# Tuning an antibody against an XRE family regulator from Rothia

The target is an XRE family transcriptional regulator from Rothia, and the sequence used here may be just one domain of it. Its binding site consists mainly of strands and loops, mixing exposed isoleucines with acidic and small polar residues.

Target sequence: MAEVEIIRGLSRAGVAKRYGITAGTISHREKHGHPLPEPDIIIGDGKARSSVGWSPAKYPELDLWNQGVQKSGPKPKK

The starting binder, an antibody Fv: VH: QVQLQESGPGLVKPSETLSVTCTVSGGSVSDSNYLWGWIRQPPGKGLEWIGSILSNGYAFYNPSLKSRVTISVDTSKNQFSLKLSSVTAADTAVYYCARARLLFDYGVPVAIPLGFGHWGQGTLVTVSS VL: DIQMTQSPSTLSASVGDSVTITCRASQSISSLLAWYQQKPGKAPKLLIYKASSLQSGVPSRFSGSGSGTEFTLTISSLQPDDFATYYCQQHFVFPSTFGQGTKLEIK

Co-folded model of the target and the binder:
Amino acid sequence: MAEVEIIRGLSRAGVAKRYGITAGTISHREKHGHPLPEPDIIIGDGKARSSVGWSPAKYPELDLWNQGVQKSGPKPKK
Amino acid sequence: QVQLQESGPGLVKPSETLSVTCTVSGGSVSDSNYLWGWIRQPPGKGLEWIGSILSNGYAFYNPSLKSRVTISVDTSKNQFSLKLSSVTAADTAVYYCARARLLFDYGVPVAIPLGFGHWGQGTLVTVSS
Amino acid sequence: DIQMTQSPSTLSASVGDSVTITCRASQSISSLLAWYQQKPGKAPKLLIYKASSLQSGVPSRFSGSGSGTEFTLTISSLQPDDFATYYCQQHFVFPSTFGQGTKLEIK
Repeated sequence: MAEVEIIRGLSRAGVAKRYGITAGTISHREKHGHPLPEPDIIIGDGKARSSVGWSPAKYPELDLWNQGVQKSGPKPKK
Repeated sequence: QVQLQESGPGLVKPSETLSVTCTVSGGSVSDSNYLWGWIRQPPGKGLEWIGSILSNGYAFYNPSLKSRVTISVDTSKNQFSLKLSSVTAADTAVYYCARARLLFDYGVPVAIPLGFGHWGQGTLVTVSS
Repeated sequence: DIQMTQSPSTLSASVGDSVTITCRASQSISSLLAWYQQKPGKAPKLLIYKASSLQSGVPSRFSGSGSGTEFTLTISSLQPDDFATYYCQQHFVFPSTFGQGTKLEIK
């Protein structure tokens, strides 16, 4: 399976899009003790705006992160 | 010809903060084609990746050290630095700074480090008892 | 996290021999593996990146192969200068991780 292919991954904005939430929701969760899983890749195209990101190997952790806060925290926007 | 050189105190007391600075010459810490890393090696033991930083300040850390480690870049001095807080004897090691080239492909949003091709000479930091 | 396991831990060989060192990843790292040589008191030196690409200035008697989870470094026709410790490192994802090392000793 190509789930670990290096051409795929999510930026912070990509995580927000994957779960139908905003970047502000991610920041809110971080402040309330629910930070994103550790990033594992570099997102960038050779320009100065490289950032951290999440590979497909992190998607199960991201799913659990999102599931865990939906039941006990503020509801995310869709 | 890029050169990396570590500097800092060789002796640190337990519970204090270990600080090492890497000075880059013949190249620039602002160059977005490179990843800047810290690796340590306790005497007689193997290599341990501590963390790496991009030219824009985004950093990745070894999870075993994340609560105690900060890596930063100072573009005006052409340096990047390591701070490790609350040290113990287990933090006694040779500390290396290093540089890895990033591979970028058109249409691929993920950059791939290619291994650390340039290293400083290393500096021993001993945590006194 | 991806663990890298090297074998053997120590390898004895003679000048002129060919040797193979193995590195196994706990999960697929594609071909994003580097090999380093380290001599006592010195920084590691990059030999191979992307499993099989020879770093500039490294003799062609060094070669690497593998993909996925199993990788090898082969040193053909050993020279006295090749007796050192060798490390693999995955650069597929962070945290980047090193193997435990293989010490290549003169027999």

Binder residues carry H: for the heavy chain or L: for the light chain, and unprefixed residues belong to the target. Numbering runs sequentially along each chain, without an antibody numbering scheme. All structures and binding effects were computed, and none was measured.

At the start, CDR-H3 and CDR-L3 made backbone hydrogen bonds along the target from D40 to G44, while CDR-H2 covered P39, I42 and S50 to V52. Each round altered the working design, meaning the best one so far, and was compared with it.

## Round 1: L:F92->I

L:F92, in CDR-L3, only grazed I41. With isoleucine there, predicted binding was about the same, and the change was dropped. The new side chain also grazed I41, suggesting that so marginal a contact did not need a ring.

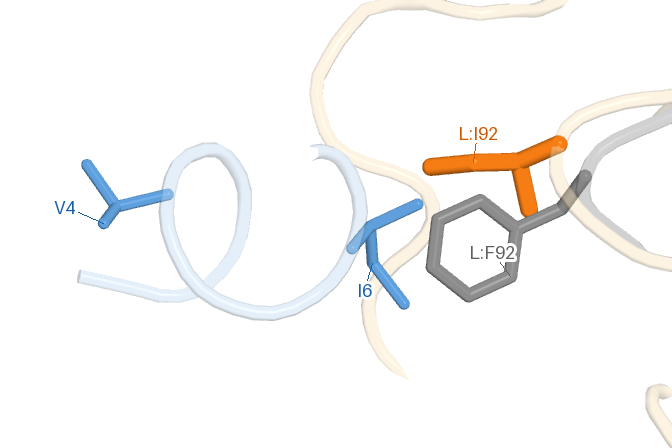
L:F92->I near target V4 and I6, with the old side chain gray, the new one orange and target residues blue. Only one of the repeated predictions is pictured each time, with dashes for its possible hydrogen bonds; some don't hold up in repeat predictions, and the text doesn't count them.

## Round 2: L:L32->A

L:L32, in CDR-L1, had no stable contact with the target. Alanine scored level with it and was not kept. L:A32 touched V4, and L:S30 gained a hydrogen bond to the E5 backbone. The smaller residue may have let the loop approach, though without net benefit.

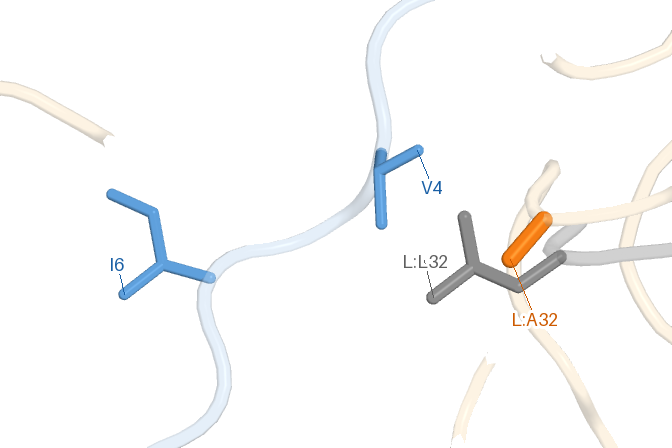
L:L32->A, shown with target V4 and I6.

## Round 3: H:V110->F

H:V110, in CDR-H3, rested against I7 and I41. Phenylalanine was expected neither to help nor to hurt, so valine stayed. The ring retained those partners and also reached I6, R8 and I43. This hydrophobic patch seemed to have room for extra bulk without rewarding it.

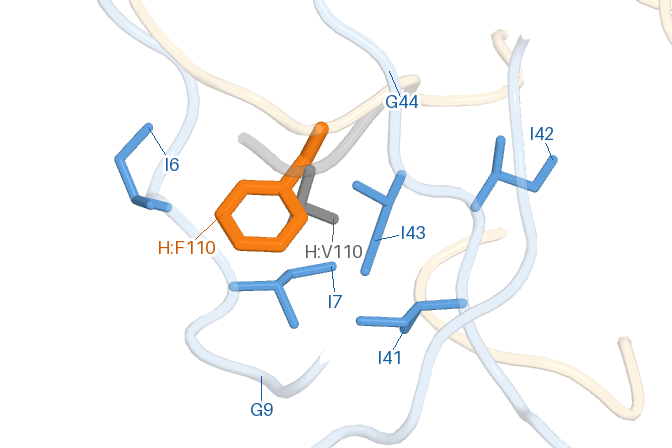
H:V110->F among target I6, I7, G9 and I41 to G44.

## Round 4: H:F60->V

H:F60, in CDR-H2, spread across P39, I41, I42 and V52. The valine variant came out even in the prediction and was set aside. H:V60 held only P39 and V52, but H:L35 now met I42, H:L54 met S51, and the H:Y61 backbone hydrogen-bonded to E38. These neighbours may have compensated for the missing ring.

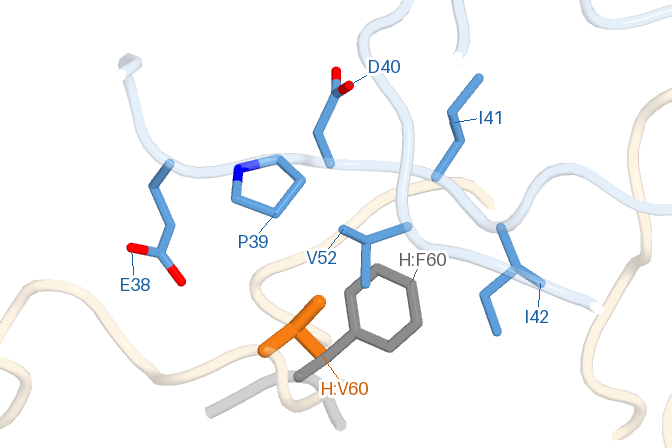
H:F60->V beside target E38 to I42 and V52.

## Round 5: H:A111->V

H:A111, in CDR-H3, lay against I42 and shared a backbone hydrogen bond with it. Valine was predicted to strengthen binding, and this variant became the working design.

H:V111 made the same contacts, while H:F104 lost touch with D45 and G46, so the contacts do not explain the gain. Valine favors an extended backbone and might have steadied the pairing in this particular design.

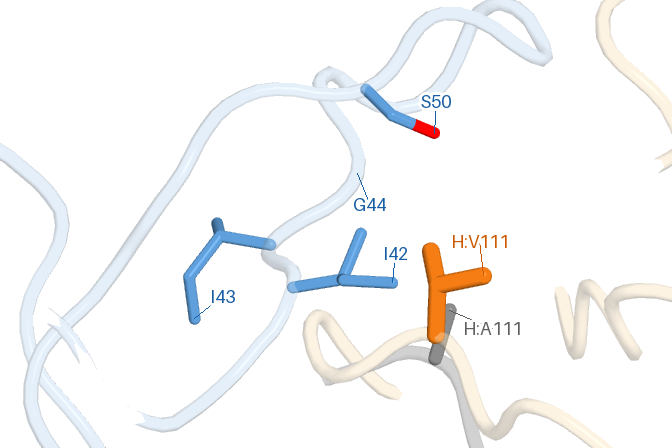
H:A111->V next to target I42, I43, G44 and S50.

## Round 6: H:V108->T

H:V108, also in CDR-H3, leaned on I6. The prediction hardly moved with threonine, and the change was not adopted. H:T108 still touched I6, probably because threonine keeps valine's branched shape while trading a methyl for a hydroxyl.

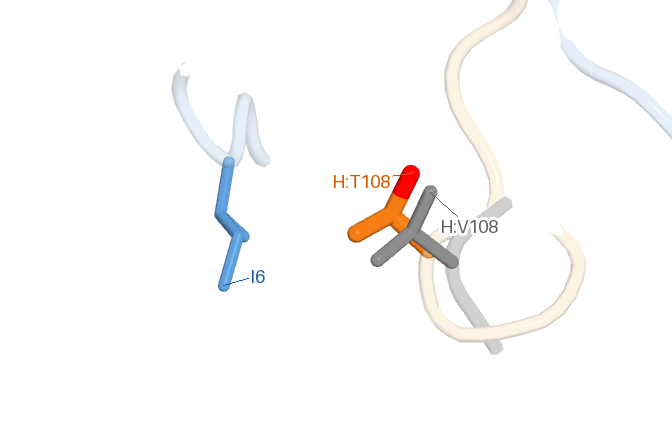
H:V108->T alongside target I6.

## Round 7: H:L54->I + H:V108->T + L:F92->Y

In the working design, H:L54 of CDR-H2 touched I42, H:V108 touched I6, and L:F92 now lay against I7. The combination scored above that design, and all three changes were carried forward.

H:I54 reached S50 as well as I42, H:T108 hydrogen-bonded to the I7 backbone, and L:Y92 stayed against I7. Elsewhere, H:F60 gained D40 and H:V111 gained I43, while L:S30 stopped resting on E5. Broader packing and the new hydrogen bond may both have contributed. No single change can take the credit, and threonine alone had made no difference in round 6.

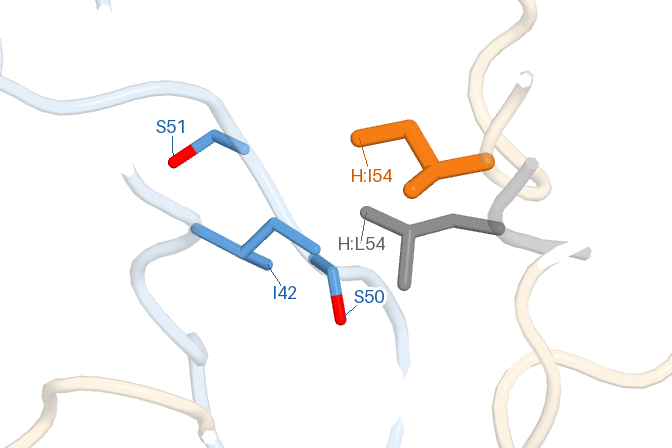
H:L54->I with target I42, S50 and S51.

## Round 8: H:I54->L + H:Y58->Q + H:V111->L

H:I54 contacted I42 and S50, and H:Y58, also in CDR-H2, covered P39 and V52. H:V111 touched I42 and I43 and kept its backbone bond to I42. This set came out behind in the prediction and was discarded.

H:L54 traded S50 for S51. H:Q58 touched S51 and V52 and hydrogen-bonded to the V52 backbone, but left P39. H:L111 kept its ties to I42 and traded I43 for G44. Some neighbours gained contacts, while H:V110 lost I41. Removing an aromatic ring from P39 is a plausible cost, although the three effects cannot be separated.

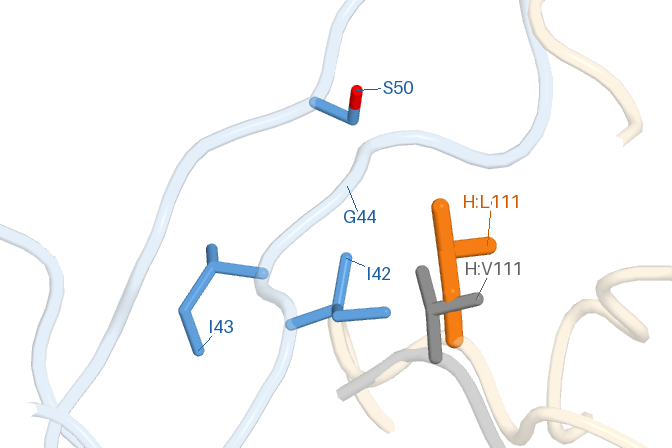
H:V111->L beside target I42, I43, G44 and S50.

## Round 9: H:G107->D + H:V111->P + L:V93->I

H:G107, in CDR-H3, had no lasting target contact. H:V111 paired with the I42 backbone and touched I42 and I43, and L:V93, in CDR-L3, sat against D40. Together the changes were predicted to weaken binding greatly, and none was kept.

The variant could not be placed reliably on the target, so its contacts are unknown. Proline lacks a backbone NH and could have disrupted the pairing with I42. Replacing glycine might also have strained the loop, and neither idea was tested alone.

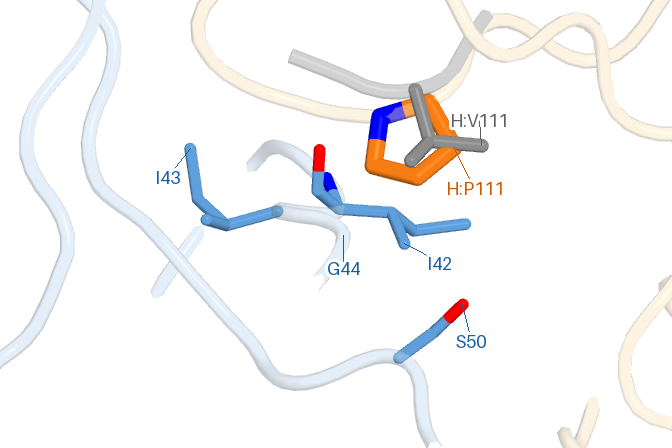
H:V111->P near target I42, I43, G44 and S50, with the variant laid onto the earlier design's pose.

## Round 10: H:Y106->W

H:Y106, in CDR-H3, did not consistently touch the target. Tryptophan left predicted binding essentially unchanged, so tyrosine remained. The larger ring found no stable partner either, which probably explains the indifference.

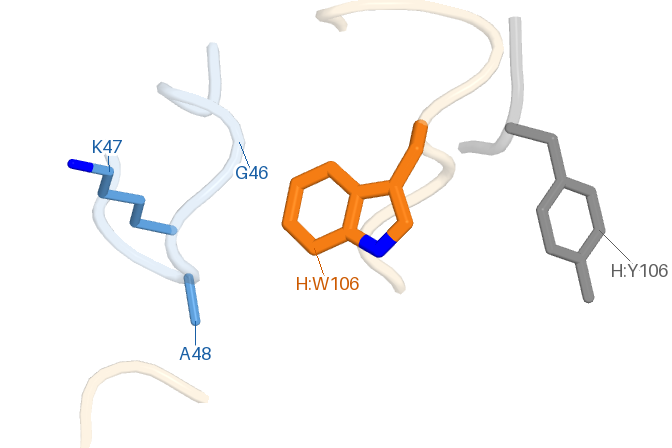
H:Y106->W near target G46, K47 and A48, with the old binder laid onto the new pose.

## Round 11: H:N56->D + H:Y58->F + L:F94->R

H:N56, in CDR-H2, hydrogen-bonded to the S50 backbone, and H:Y58 covered P39 and V52. L:F94, in CDR-L3, lay against D40 and I42 and made a backbone hydrogen bond with D40. The variant scored far below the working design and was rejected.

No dependable model of the complex emerged. Aspartate cannot donate a side-chain hydrogen bond as asparagine does, and arginine would put a charge beside hydrophobic I42, even with acidic D40 nearby. Either could have mattered, as could the lost tyrosine hydroxyl.

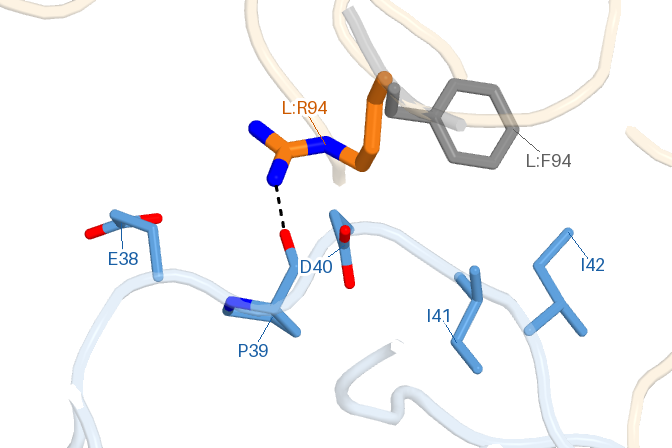
L:F94->R with target E38 to I42.

## Round 12: L:F94->N

Here L:F94, with its backbone bond to D40 and its contacts with D40 and I42, was changed alone. Asparagine was expected to hurt binding, and phenylalanine stayed.

L:N94 preserved the D40 contacts and added a hydrogen bond to that residue's backbone, but no longer reached I42. H:F104 gained G44, and L:S30 came to rest on E5. These additions apparently could not replace a well-fitted hydrophobic contact with I42.

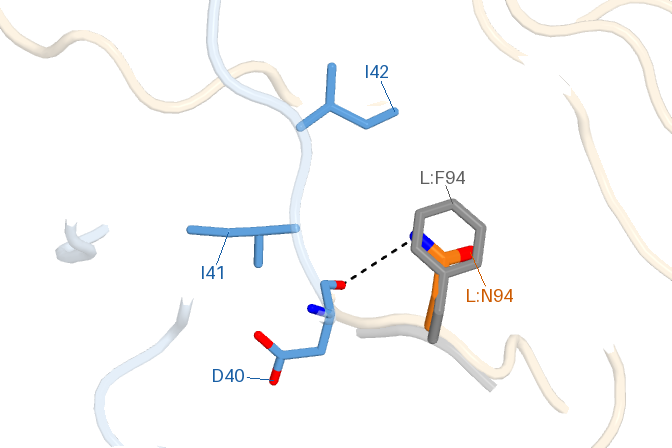
L:F94->N against target D40, I41 and I42.

## Round 13: L:S31->G

L:S31, in CDR-L1, merely brushed E5. Glycine came out about level in the prediction and was not retained. It made no stable target contact, suggesting that the serine had contributed little.

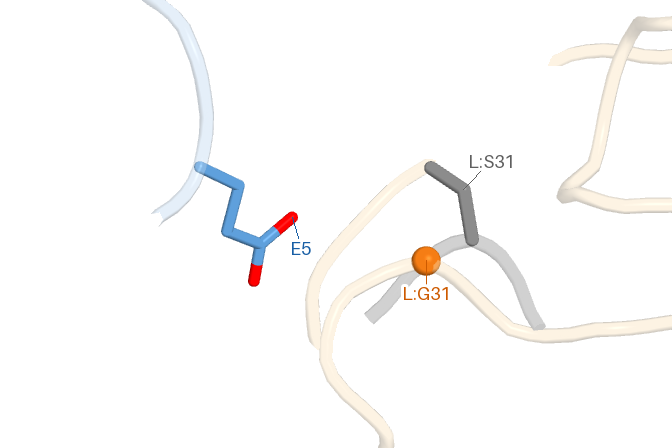
L:S31->G near target E5.

## Round 14: H:D105->E

H:D105, in CDR-H3, had no regular partner on the target. Glutamate scored much the same, leaving the working design as it was. The longer side chain kept the charge and just skimmed I7, probably too lightly to matter.

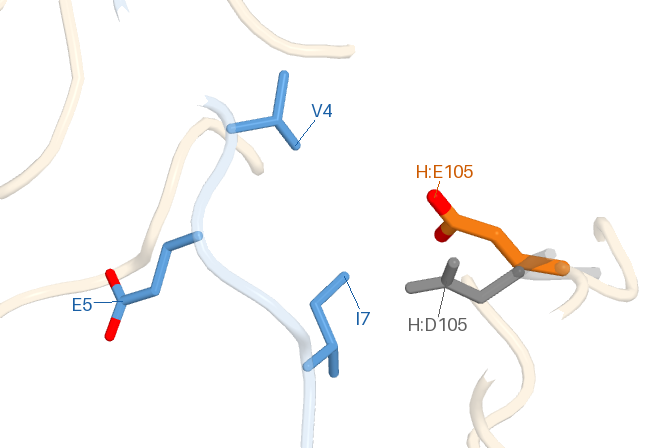
H:D105->E shown with target V4, E5 and I7.

## Round 15: L:S30->N

L:S30, in CDR-L1, hydrogen-bonded to E5. Asparagine had no clear effect on predicted binding and was passed over. L:N30 rested against E5 and I7 without that bond, so one modest interaction may simply have replaced another.

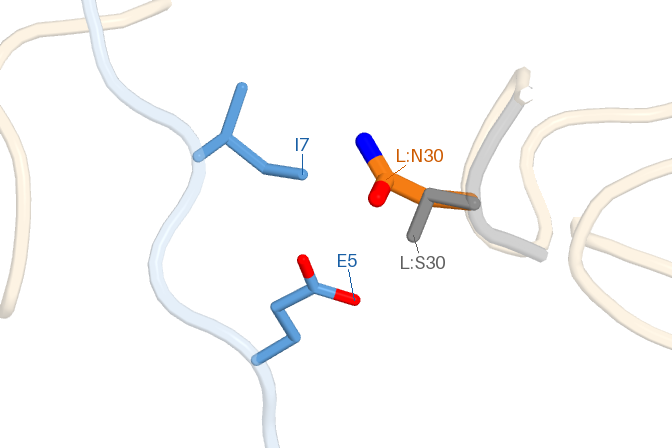
L:S30->N beside target E5 and I7.

## Round 16: L:F94->W

L:F94 still bridged D40 and I42 and paired with the D40 backbone. Tryptophan was predicted to weaken binding, so it was not carried forward.

L:W94 kept all those interactions and added I41, so lost contacts cannot explain the result. The bulkier ring may have fitted awkwardly. Together with round 12, this suggests that the position needs a particular size as well as hydrophobic character.

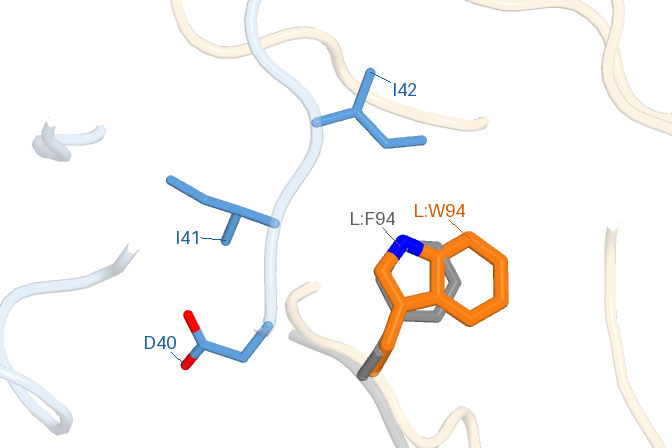
L:F94->W against target D40, I41 and I42.

## Round 17: H:V111->A

H:V111 touched I42 and I43 and held the backbone bond to I42. Restoring alanine came out ahead in the prediction, giving a new working design.

H:A111 kept both interactions with I42 and gave up I43, while H:V110 lost R8. Meanwhile, H:S32 and H:S55 gained hydrogen bonds to the backbones of G46 and S50, respectively, and H:N56 settled against S50. The smaller residue may have let the heavy chain sit closer to that loop. Since valine had scored above alanine in round 5, the preference seems to depend on the surroundings, which round 7 had altered.

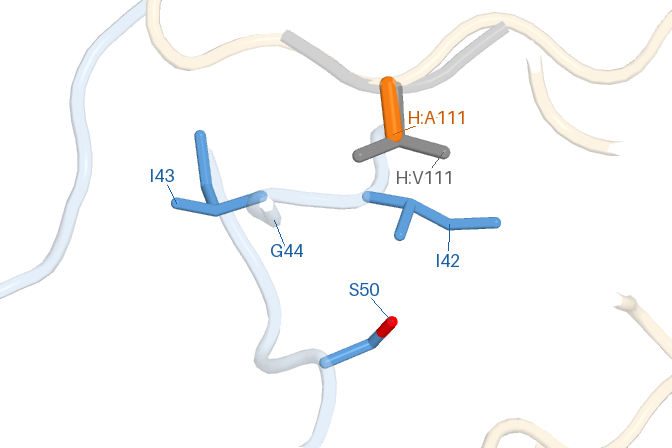
H:V111->A next to target I42, I43, G44 and S50.

## The final design

The best design overall was the one from round 17: VH: QVQLQESGPGLVKPSETLSVTCTVSGGSVSDSNYLWGWIRQPPGKGLEWIGSIISNGYAFYNPSLKSRVTISVDTSKNQFSLKLSSVTAADTAVYYCARARLLFDYGTPVAIPLGFGHWGQGTLVTVSS VL: DIQMTQSPSTLSASVGDSVTITCRASQSISSLLAWYQQKPGKAPKLLIYKASSLQSGVPSRFSGSGSGTEFTLTISSLQPDDFATYYCQQHYVFPSTFGQGTKLEIK

It differed from the start by H:L54->I + H:V108->T + L:F92->Y, since H:111 had returned to alanine. It scored far above the starting antibody, and its interface was modelled with confidence.

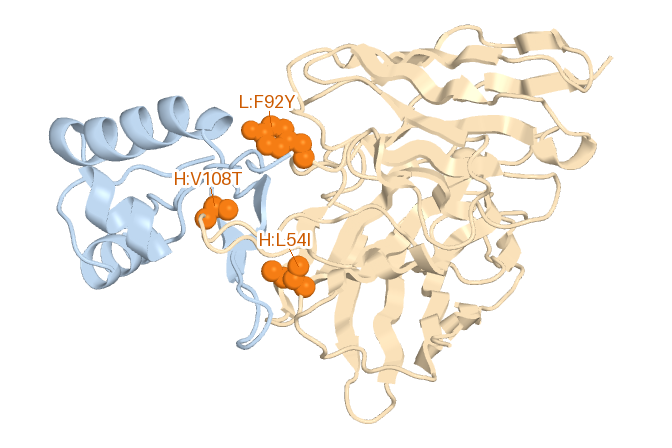
The whole final complex, with the target pale blue, the binder pale orange and side chains that differ from the start as orange spheres.

## What this target wants from a binder

The predictions favor a binder that pairs with the target's backbone from D40 to G44, here through L:F94, H:A111 and H:P109. They also favor hydrophobic cover around I42, supplied by H:I54, H:F60, H:L102, H:A111 and L:F94. L:94 did best as phenylalanine, with both a smaller polar residue and a larger ring scoring lower. H:111 suited alanine or valine, depending on its neighbours.

On one flank, the favored design set hydrophobic side chains against I7, including H:V110, H:I112 and L:Y92, while H:T108 hydrogen-bonded to its backbone. On the other, small polar residues, H:S32, H:S55 and H:N56, bonded to the backbone of the loop from G46 to S50. H:Y58 covered P39 and V52, and the framework residue H:K66 formed a salt bridge with E38. Several of these were never varied alone, so their individual worth is uncertain.

The predictions argue against replacing L:F94 and, less directly, against proline at H:111 or new charges at H:56 and L:94, which appeared only in combinations. Single changes in CDR-L1 or at H:105 and H:106 offered little. Extra contacts alone were a poor guide, and a preference seen in one design is worth retesting once its neighbours change.